The site on this SmpA / OmlA family protein from Acidobacteriota is built largely from β-strands, where hydrophobic side chains lie among hydroxyl, amide and charged groups. A binder must cover the nonpolar patches while leaving the polar groups with partners or access to water. All structures and binding effects described here come from prediction, not from experiment.

Target sequence: MFRLRELIVAGCLVPALFGFPVTARAQSQAQSQNAVSGERQTDEPVLREYRGIKIGMTLDEVHQKLGDPKEKSDRLDIYTFSDSETAQIYYDESKKVMAIAVIYTGRDNNAPTAKAVLGTDVQPRPDGSAYLMIRYPKAGYWVSYSRTAGEEPIVTVTMQRMVP

Starting minibinder: MAKINLIDIGFDTLQVAFVLDEDGDLTATLFDGDNEILSFSRSKKGSFFSPIPSKKTVSRIEFSYAGKTVDVDVRPQEIENLLIELSR

Structure prediction before any mutation:
């Protein structure tokens, strides 16, 4: 008398998720319409610094304020402040901060709202994600807010020096 | 599970963020056409942010996790905010 063991078959979870979520073209159309509206909101950025770090600060000043980064090079510092907050500080060839990118993850993260970052709410796309970038020519940088769709979104906030 | 978020921040710059909610091998391989430029991997649970070279040199990224592979074409498309999820 033989007992058959149930074969546990991992479902075919391959790539139904990939086929349509990768259609950047639809997002590109929304982006084109979105870019014009951002110019008329403000001449002054709401977000001017991150943990005391500003565009144009020297690498030495950054290290004095934040300490040793988790990973470092002449052009890039990576700071892991918690399981839910990681920051990358990018430097130009003169070792001046040219970009700050911060990633917020997890259910209990302290991600800022789009309003705290940009001074305005951001309309979600049809998939539930949100993205807006605002240029501040007088300040010489732009700021973006990005949030992925789904139950545990990734929020990314970027400040980047404008290239002339 | 691995969550991967590609963000086109303009001016030929692509940033990538990824999250592993458990230990596991994630590999990203960057291509110029069929030529491999660079690969990197992560195996620890956590949130990671990997620098990506200028989009002028990267046309395609292949992500691999848990035996599954996804290819993303980055040159002919403008990727503003793209999420990829790979699970066991």
């Amino acid at each position: 008398m033989f007992r058959l063991r149930e074969l546990i078959v991992a479902g075919c979870l391959v790539p139904a998720l990939f086929g349509f979520p990768v259609t950047a073209r639809a997002q590109s159309q929304a982006q084109s319409q979105n870019a014009v509206s951002g110019e008329r909101q403000t001449d002054e950025p709401v977000l001017r610094e991150y943990r005391g770090i500003k565009i144009g600060m020297t690498l030495d000043e950054v290290h004095q304020k934040l300490g040793d980064p988790k990973e470092k090079s002449d052009r890039l510092d990576i700071y892991t402040f918690s399981d839910s907050e990681t920051a990358q500080i990018y430097y130009d060839e003169s070792k001046k901060v040219m970009a700050i990118a911060v990633i917020y993850t997890g259910r209990d993260n302290n991600a800022p709202t789009a309003k705290a970052v940009l001074g305005t709410d951001v309309q979600p796309r049809p998939d539930g994600s949100a993205y807006l970038m605002i240029r501040y020519p007088k300040a010489g940088y732009w700021v973006s807010y990005s949030r992925t769709a789904g139950e545990e979104p990734i929020v990314t906030v970027t400040m980047q020096r404008m290239v002339p | 599970m691995a969550k991967i978020n590609l963000i086109d921040i303009g001016f030929d710059t692509l940033q990538v963020a990824f999250v592993l909610d458990e230990d596991g091998d994630l590999t990203a391989t960057l291509f110029d056409g069929d030529n491999e430029i660079l690969s990197f991997s992560r195996s620890k649970k956590g949130s990671f942010f990997s620098p990506i070279p200028s989009k002028k040199t990267v046309s395609r990224i292949e992500f691999s996790y848990a035996g599954k592979t996804v290819d993303v074409d980055v040159r002919p498309q403008e990727i503003e905010n793209l999420l990829i999820e790979l699970s066991r």

Each variant is compared with its parent, the best design up to that point. Mutations are always in the binder.

The first variant has isoleucine in place of Phe48, tyrosine in place of Phe49, serine in place of Glu78 and tyrosine in place of Leu83. Predicted affinity is lower, and no reliable pose emerges. In the parent, Phe49 rests on the target's Gln88, Ala101 and Ile103 and makes a backbone hydrogen bond to Gln88, while Leu83 meets target Thr148. Either tyrosine may crowd its site, but the effects cannot be separated.

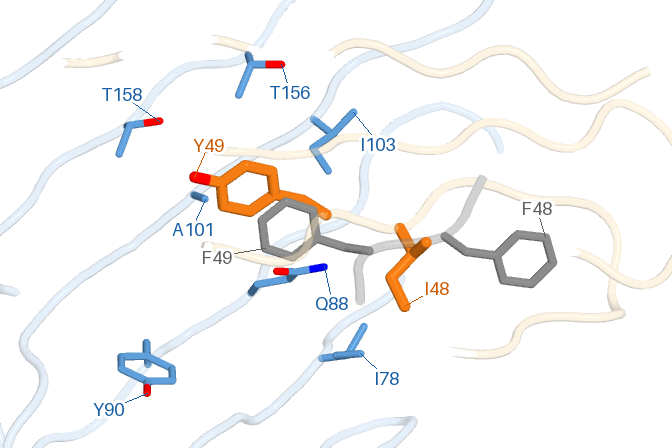
Tyrosine in place of Phe49 and isoleucine in place of Phe48 near target Gln88, Ala101 and Ile103, with old side chains gray, new ones orange and target residues blue. The close-ups each come from a single predicted structure, whose polar contacts are dashed; the text counts only contacts that most of the models share.

Arginine in place of Lys3, in the first strand, is expected to enhance affinity greatly. Both residues hydrogen-bond to the backbone of target Glu152 and lie against target Ile154. The pose shifts, but these unchanged contacts do not explain the gain. This variant becomes the parent.

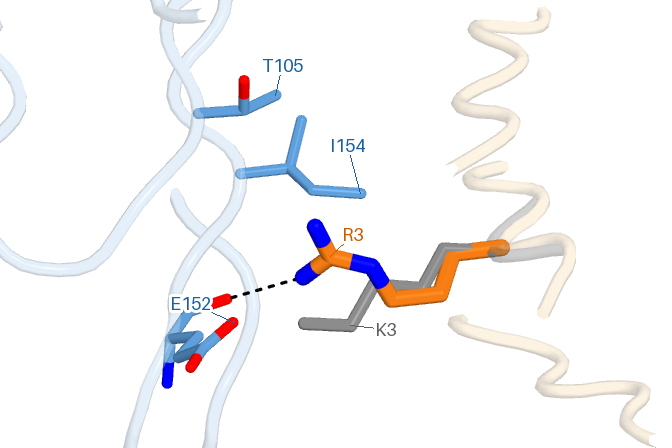
Arginine in place of Lys3, with target Glu152 and Ile154.

With tyrosine in place of Val19, isoleucine in place of Ser39, methionine in place of Phe48 and glutamine in place of Asn81, computed binding goes down sharply. The complex has no dependable pose. The parent's Val19 sits against target Thr105 and Ile154, and its Asn81 hydrogen-bonds to target Ser146 and the backbone of Ala130 and Arg147. Both places may suit short side chains.

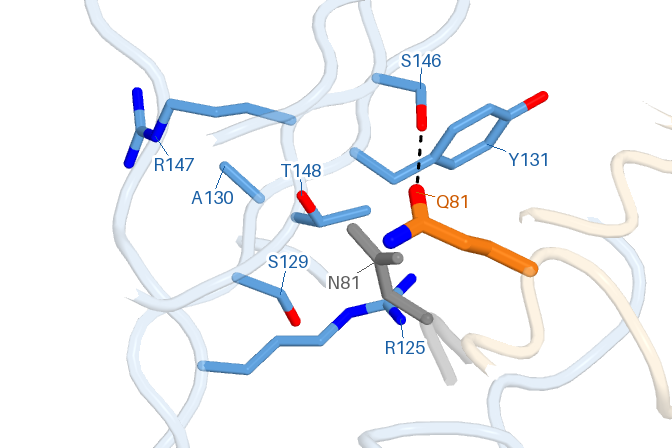
Glutamine in place of Asn81, with target Ala130, Ser146 and Arg147.

For isoleucine in place of Gly46, the predicted effect is strongly negative, and the pose becomes uncertain. This loop glycine has no steady contact with the target. The loop may need a backbone conformation, or a lack of bulk, that a β-branched residue cannot provide.

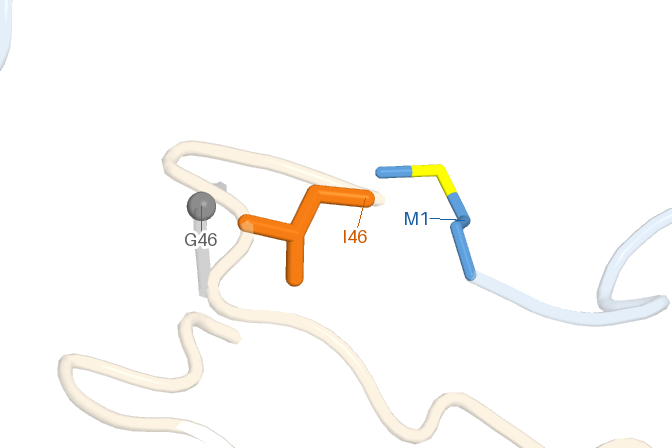
Isoleucine in place of Gly46, with target Met1.

Aspartate in place of Ser39 together with serine in place of Leu83 is computed to be highly unfavorable, with no settled pose. Ser39 makes no lasting target contact, whereas Leu83 covers target Thr148. Loss of that nonpolar cover is a plausible cause, as is a new charge disturbing the binder's fourth strand.

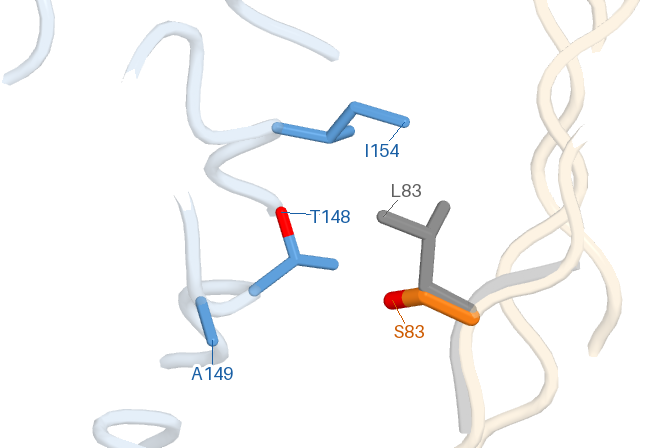
Serine in place of Leu83, with target Thr148, Ala149 and Ile154.

Predicted affinity is far lower with leucine in place of Phe40 and arginine in place of Phe49. No trustworthy pose is found. Phe40 does not engage the target, but in this parent Phe49 reaches target Val102 and Thr156 as well as Gln88, Ala101 and Ile103. A charged group probably suits this largely nonpolar patch poorly.

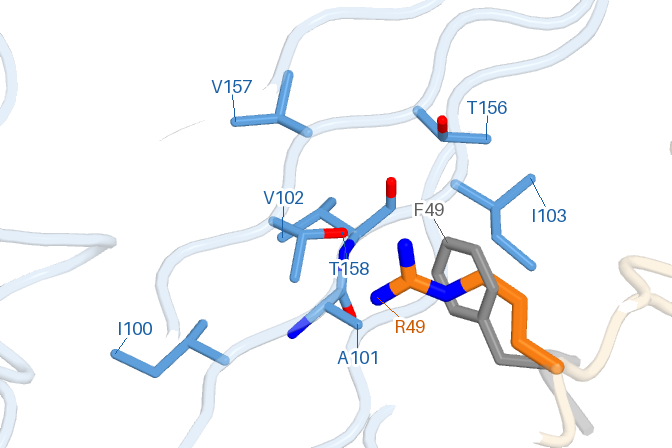
Arginine in place of Phe49, with target Ala101, Val102, Ile103 and Thr156.

Glycine in place of Phe49, paired with tyrosine in place of Ser50, is expected to reduce affinity greatly. The binder's placement is again unresolved. Glycine removes the ring from that same patch, and a new ring on the adjacent loop residue, previously without steady contact, apparently cannot compensate.

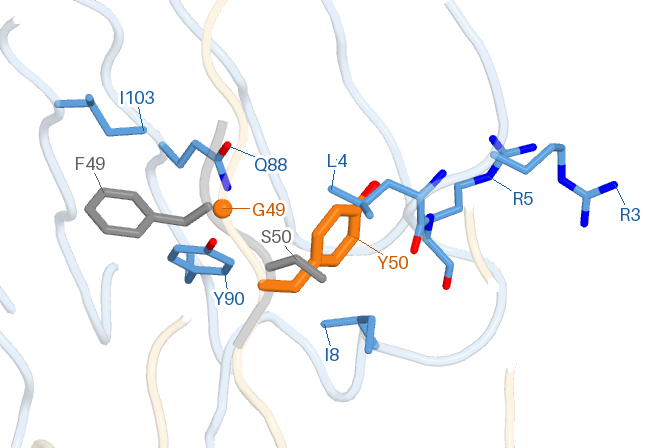
Glycine in place of Phe49 and tyrosine in place of Ser50, with target Gln88, Tyr90 and Ile103.

When a variant carries isoleucine in place of both Leu38 and Glu80, computed binding goes down steeply and the pose is poorly defined. The parent's Glu80 forms a salt bridge with target Arg125, which isoleucine cannot do. However, the change at Leu38, a strand residue with no stable target contact, could also matter through the binder's fold.

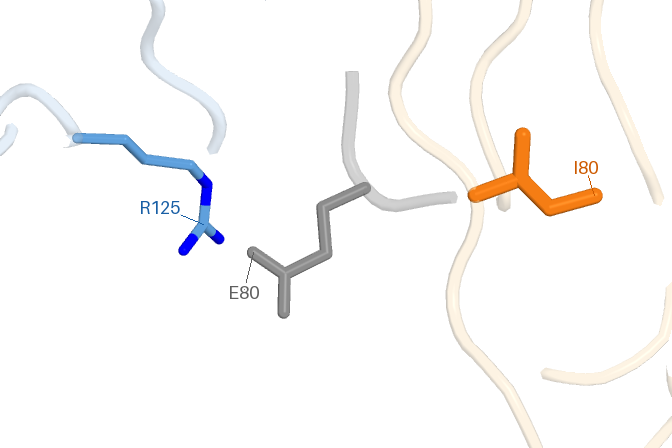
Isoleucine in place of Glu80, with target Arg125.

Lysine in place of Arg3 with alanine in place of Ser47 leaves predicted affinity about the same, and the parent is kept. In a shifted pose, lysine still touches target Ile154 but lacks the hydrogen bond to Glu152. Alanine meets target Ile103 as serine does. Either alanine offsets the reversal, or arginine's advantage depends on context.

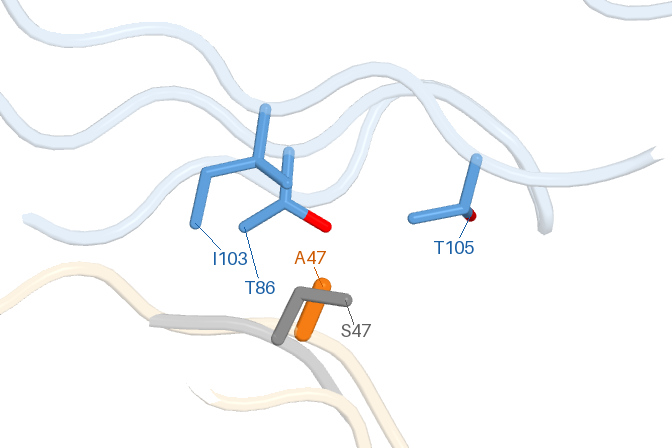
Alanine in place of Ser47, with target Thr86, Ile103 and Thr105.

The combination of isoleucine in place of Lys55 and arginine in place of Glu80 is computed to be highly favorable. Position 55 has no steady target contact before or after. Arg80 gives up the salt bridge and lies against target Tyr131 and Arg125, despite the like charge. As the pose shifts, binder Ser50 gains a backbone hydrogen bond to target Tyr90, and binder Pro53 settles on Tyr90 and Ala99. These loop contacts may explain the gain, although neither mutation can be credited alone. The variant is the new parent.

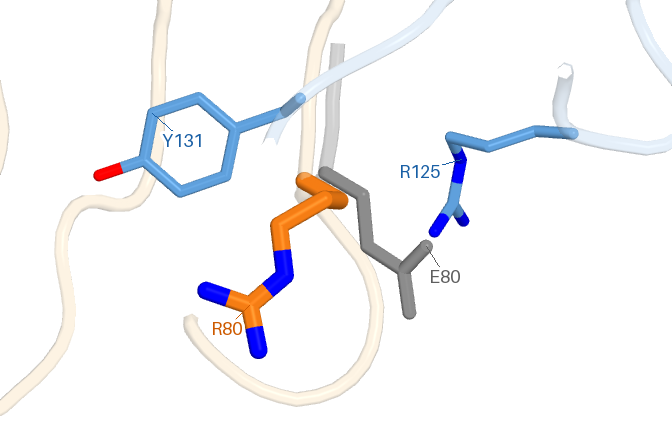
Arginine in place of Glu80, with target Arg125 and Tyr131.

Tryptophan in place of Arg42 plus leucine in place of Phe49 has a strongly negative predicted effect. The salt bridge from Arg42 to target Glu71 disappears. Leucine keeps the backbone bond to target Gln88 and still touches Ile103 and Thr156, but no longer covers Ala101 or Val102. The recently gained contacts of binder Ser50 and Pro53 are also lost, suggesting that ring, salt bridge or both help to seat that loop.

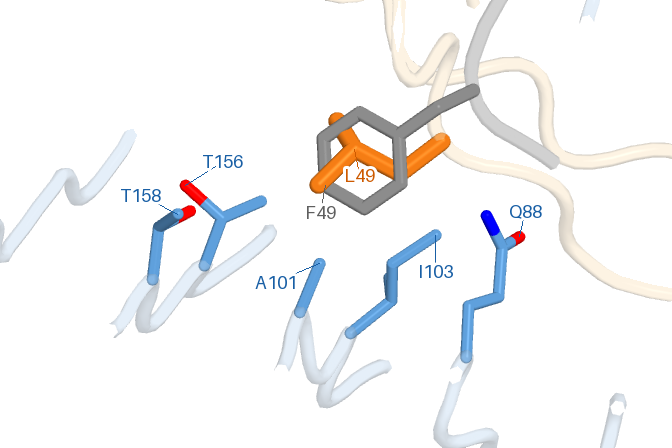
Leucine in place of Phe49, with target Gln88, Ala101, Ile103 and Thr156.

Another variant has glutamine in place of both Ile9 and Arg80, alanine in place of Ser47 and isoleucine in place of Pro53. Its predicted affinity is much lower. Gln9 trades packing on target Tyr131 and Trp142 for a hydrogen bond to Ser144, Gln80 only grazes Arg125, and Ala47 stays on Ile103. Ile53 loses proline's hold on target Tyr90, Ala99 and Gln160. Hydrogen bonds from binder Gln15 to target Thr158 and binder Ser54 to target Gln160 vanish too.

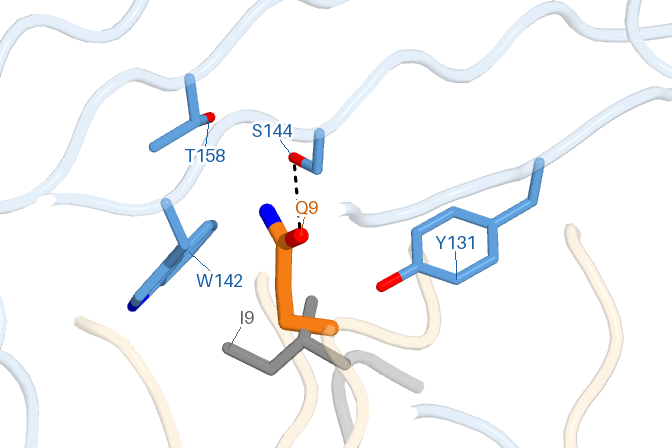
Glutamine in place of Ile9, with target Tyr131, Trp142 and Ser144.

Glutamine in place of Ile9, alanine in place of Phe48, isoleucine in place of Pro53 and lysine in place of Asp73 are together expected to reduce affinity markedly. The binder adopts a different pose, with Gln9 hydrogen-bonded to target Tyr131 and Ser144 and Ala48 against Ile103. Position 73 stays out of contact. Ile53 again fails to engage, hinting that proline's compact, rigid ring matters.

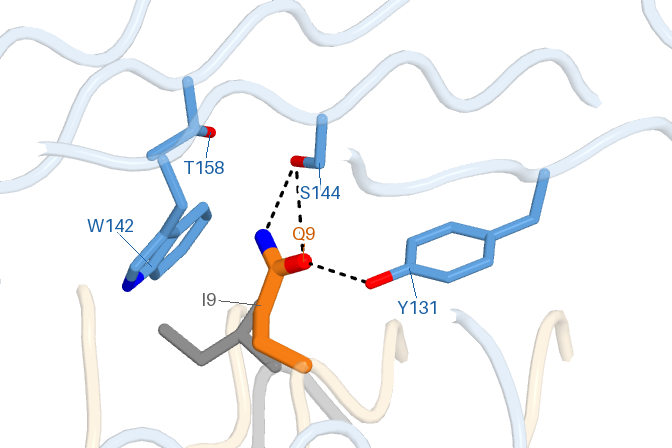
Glutamine in place of Ile9, with target Tyr131, Trp142, Ser144 and Thr158.

On its own, glutamine in place of Ile9 is computed to be roughly neutral, so the parent stands. It leaves target Tyr131 but stays on Trp142. This tolerance points to the accompanying mutations, perhaps the shared loss of Pro53, as the source of the two preceding declines.

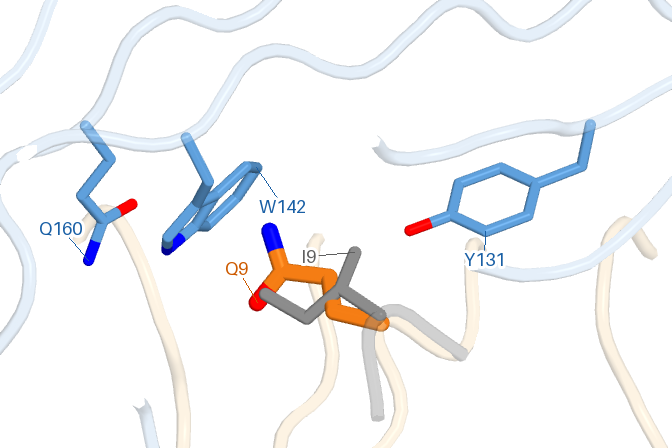
Glutamine in place of Ile9, with target Tyr131, Trp142 and Gln160.

Computed binding goes down with phenylalanine in place of Asn5 and histidine in place of Gln15. Asn5 touches target Thr148, and the new ring extends to Ser146, Ile154 and Thr156. His15 rests on target Thr158 but hydrogen-bonds to Gln160 instead. The broader contact brings no net benefit, possibly because the pose shifts and binder Asn81 leaves target Ser129.

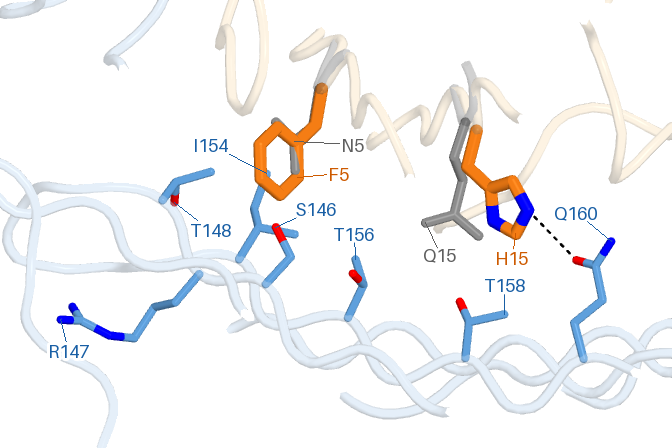
Phenylalanine in place of Asn5 and histidine in place of Gln15, with target Thr148, Ile154, Thr158 and Gln160.

Predicted affinity is higher with glutamine in place of Ile9, alanine in place of Phe48, isoleucine in place of Leu86 and proline in place of Ser87. Gln9 lies on target Trp142, position 48 remains marginal to the interface, and positions 86 and 87 make no steady target contact. The pose shifts, adding a backbone hydrogen bond from binder Ser50 to target Gln88. Since Gln9 alone is neutral, the other mutations probably contribute, perhaps indirectly. All four are carried forward.

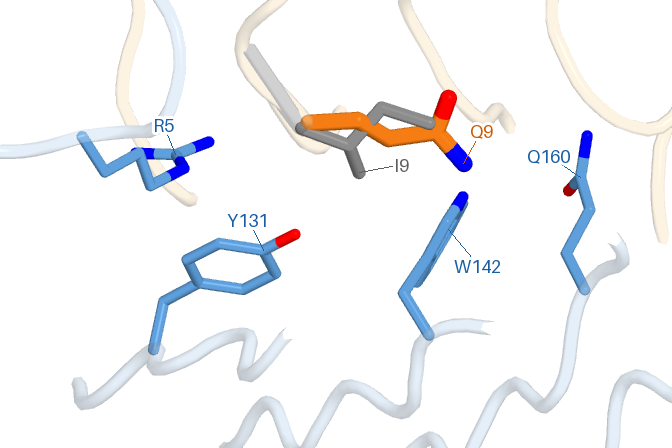
Glutamine in place of Ile9, with target Tyr131 and Trp142.

This variant is the best overall, with a confidently modelled interface and much higher predicted affinity than the start. It carries Arg3, Gln9, Ala48, Ile55, Arg80, Ile86 and Pro87.

Final sequence: MARINLIDQGFDTLQVAFVLDEDGDLTATLFDGDNEILSFSRSKKGSAFSPIPSIKTVSRIEFSYAGKTVDVDVRPQEIRNLLIEIPR

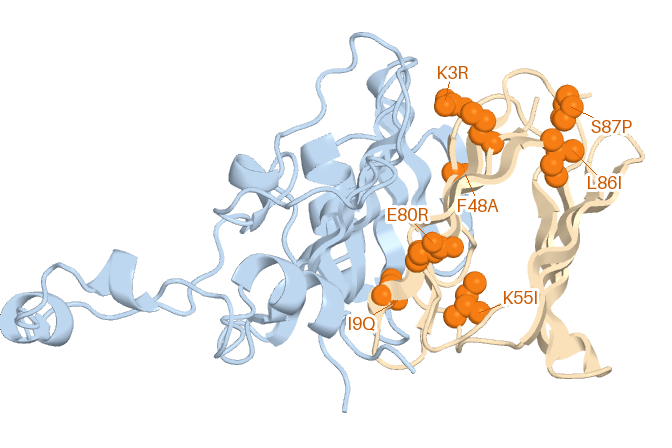
The final complex, with the target pale blue, the binder pale orange and side chains that differ from the start as orange spheres.

The predictions favor a binder with phenylalanine at position 49 over target Ala101, Val102, Ile103 and Thr156, and backbone hydrogen bonds from positions 49 and 50 to target Gln88 and Tyr90. Beside these, they favor proline at 53 on target Tyr90 and Ala99, and a flexible glycine at 46. Nonpolar binder residues Ile7, Phe11, Val19 and Leu83 cover target Tyr131, Trp142, Thr105 and Thr148, respectively. Polar anchors join binder Arg3 to the target's Glu152 backbone, Gln15 to Thr158, Arg42 to Glu71, Ser54 to Gln160, and Asn81 to the Ala130 and Arg147 backbone. Binder position 9 accepts isoleucine or glutamine, 48 needs no ring, and 80 need not complement the charge of target Arg125.

The predictions argue against isoleucine at binder position 46. They also discourage replacing Phe49, Pro53 or Leu83, or enlarging Asn5, Val19 or Asn81, although those changes occur only in combination with others.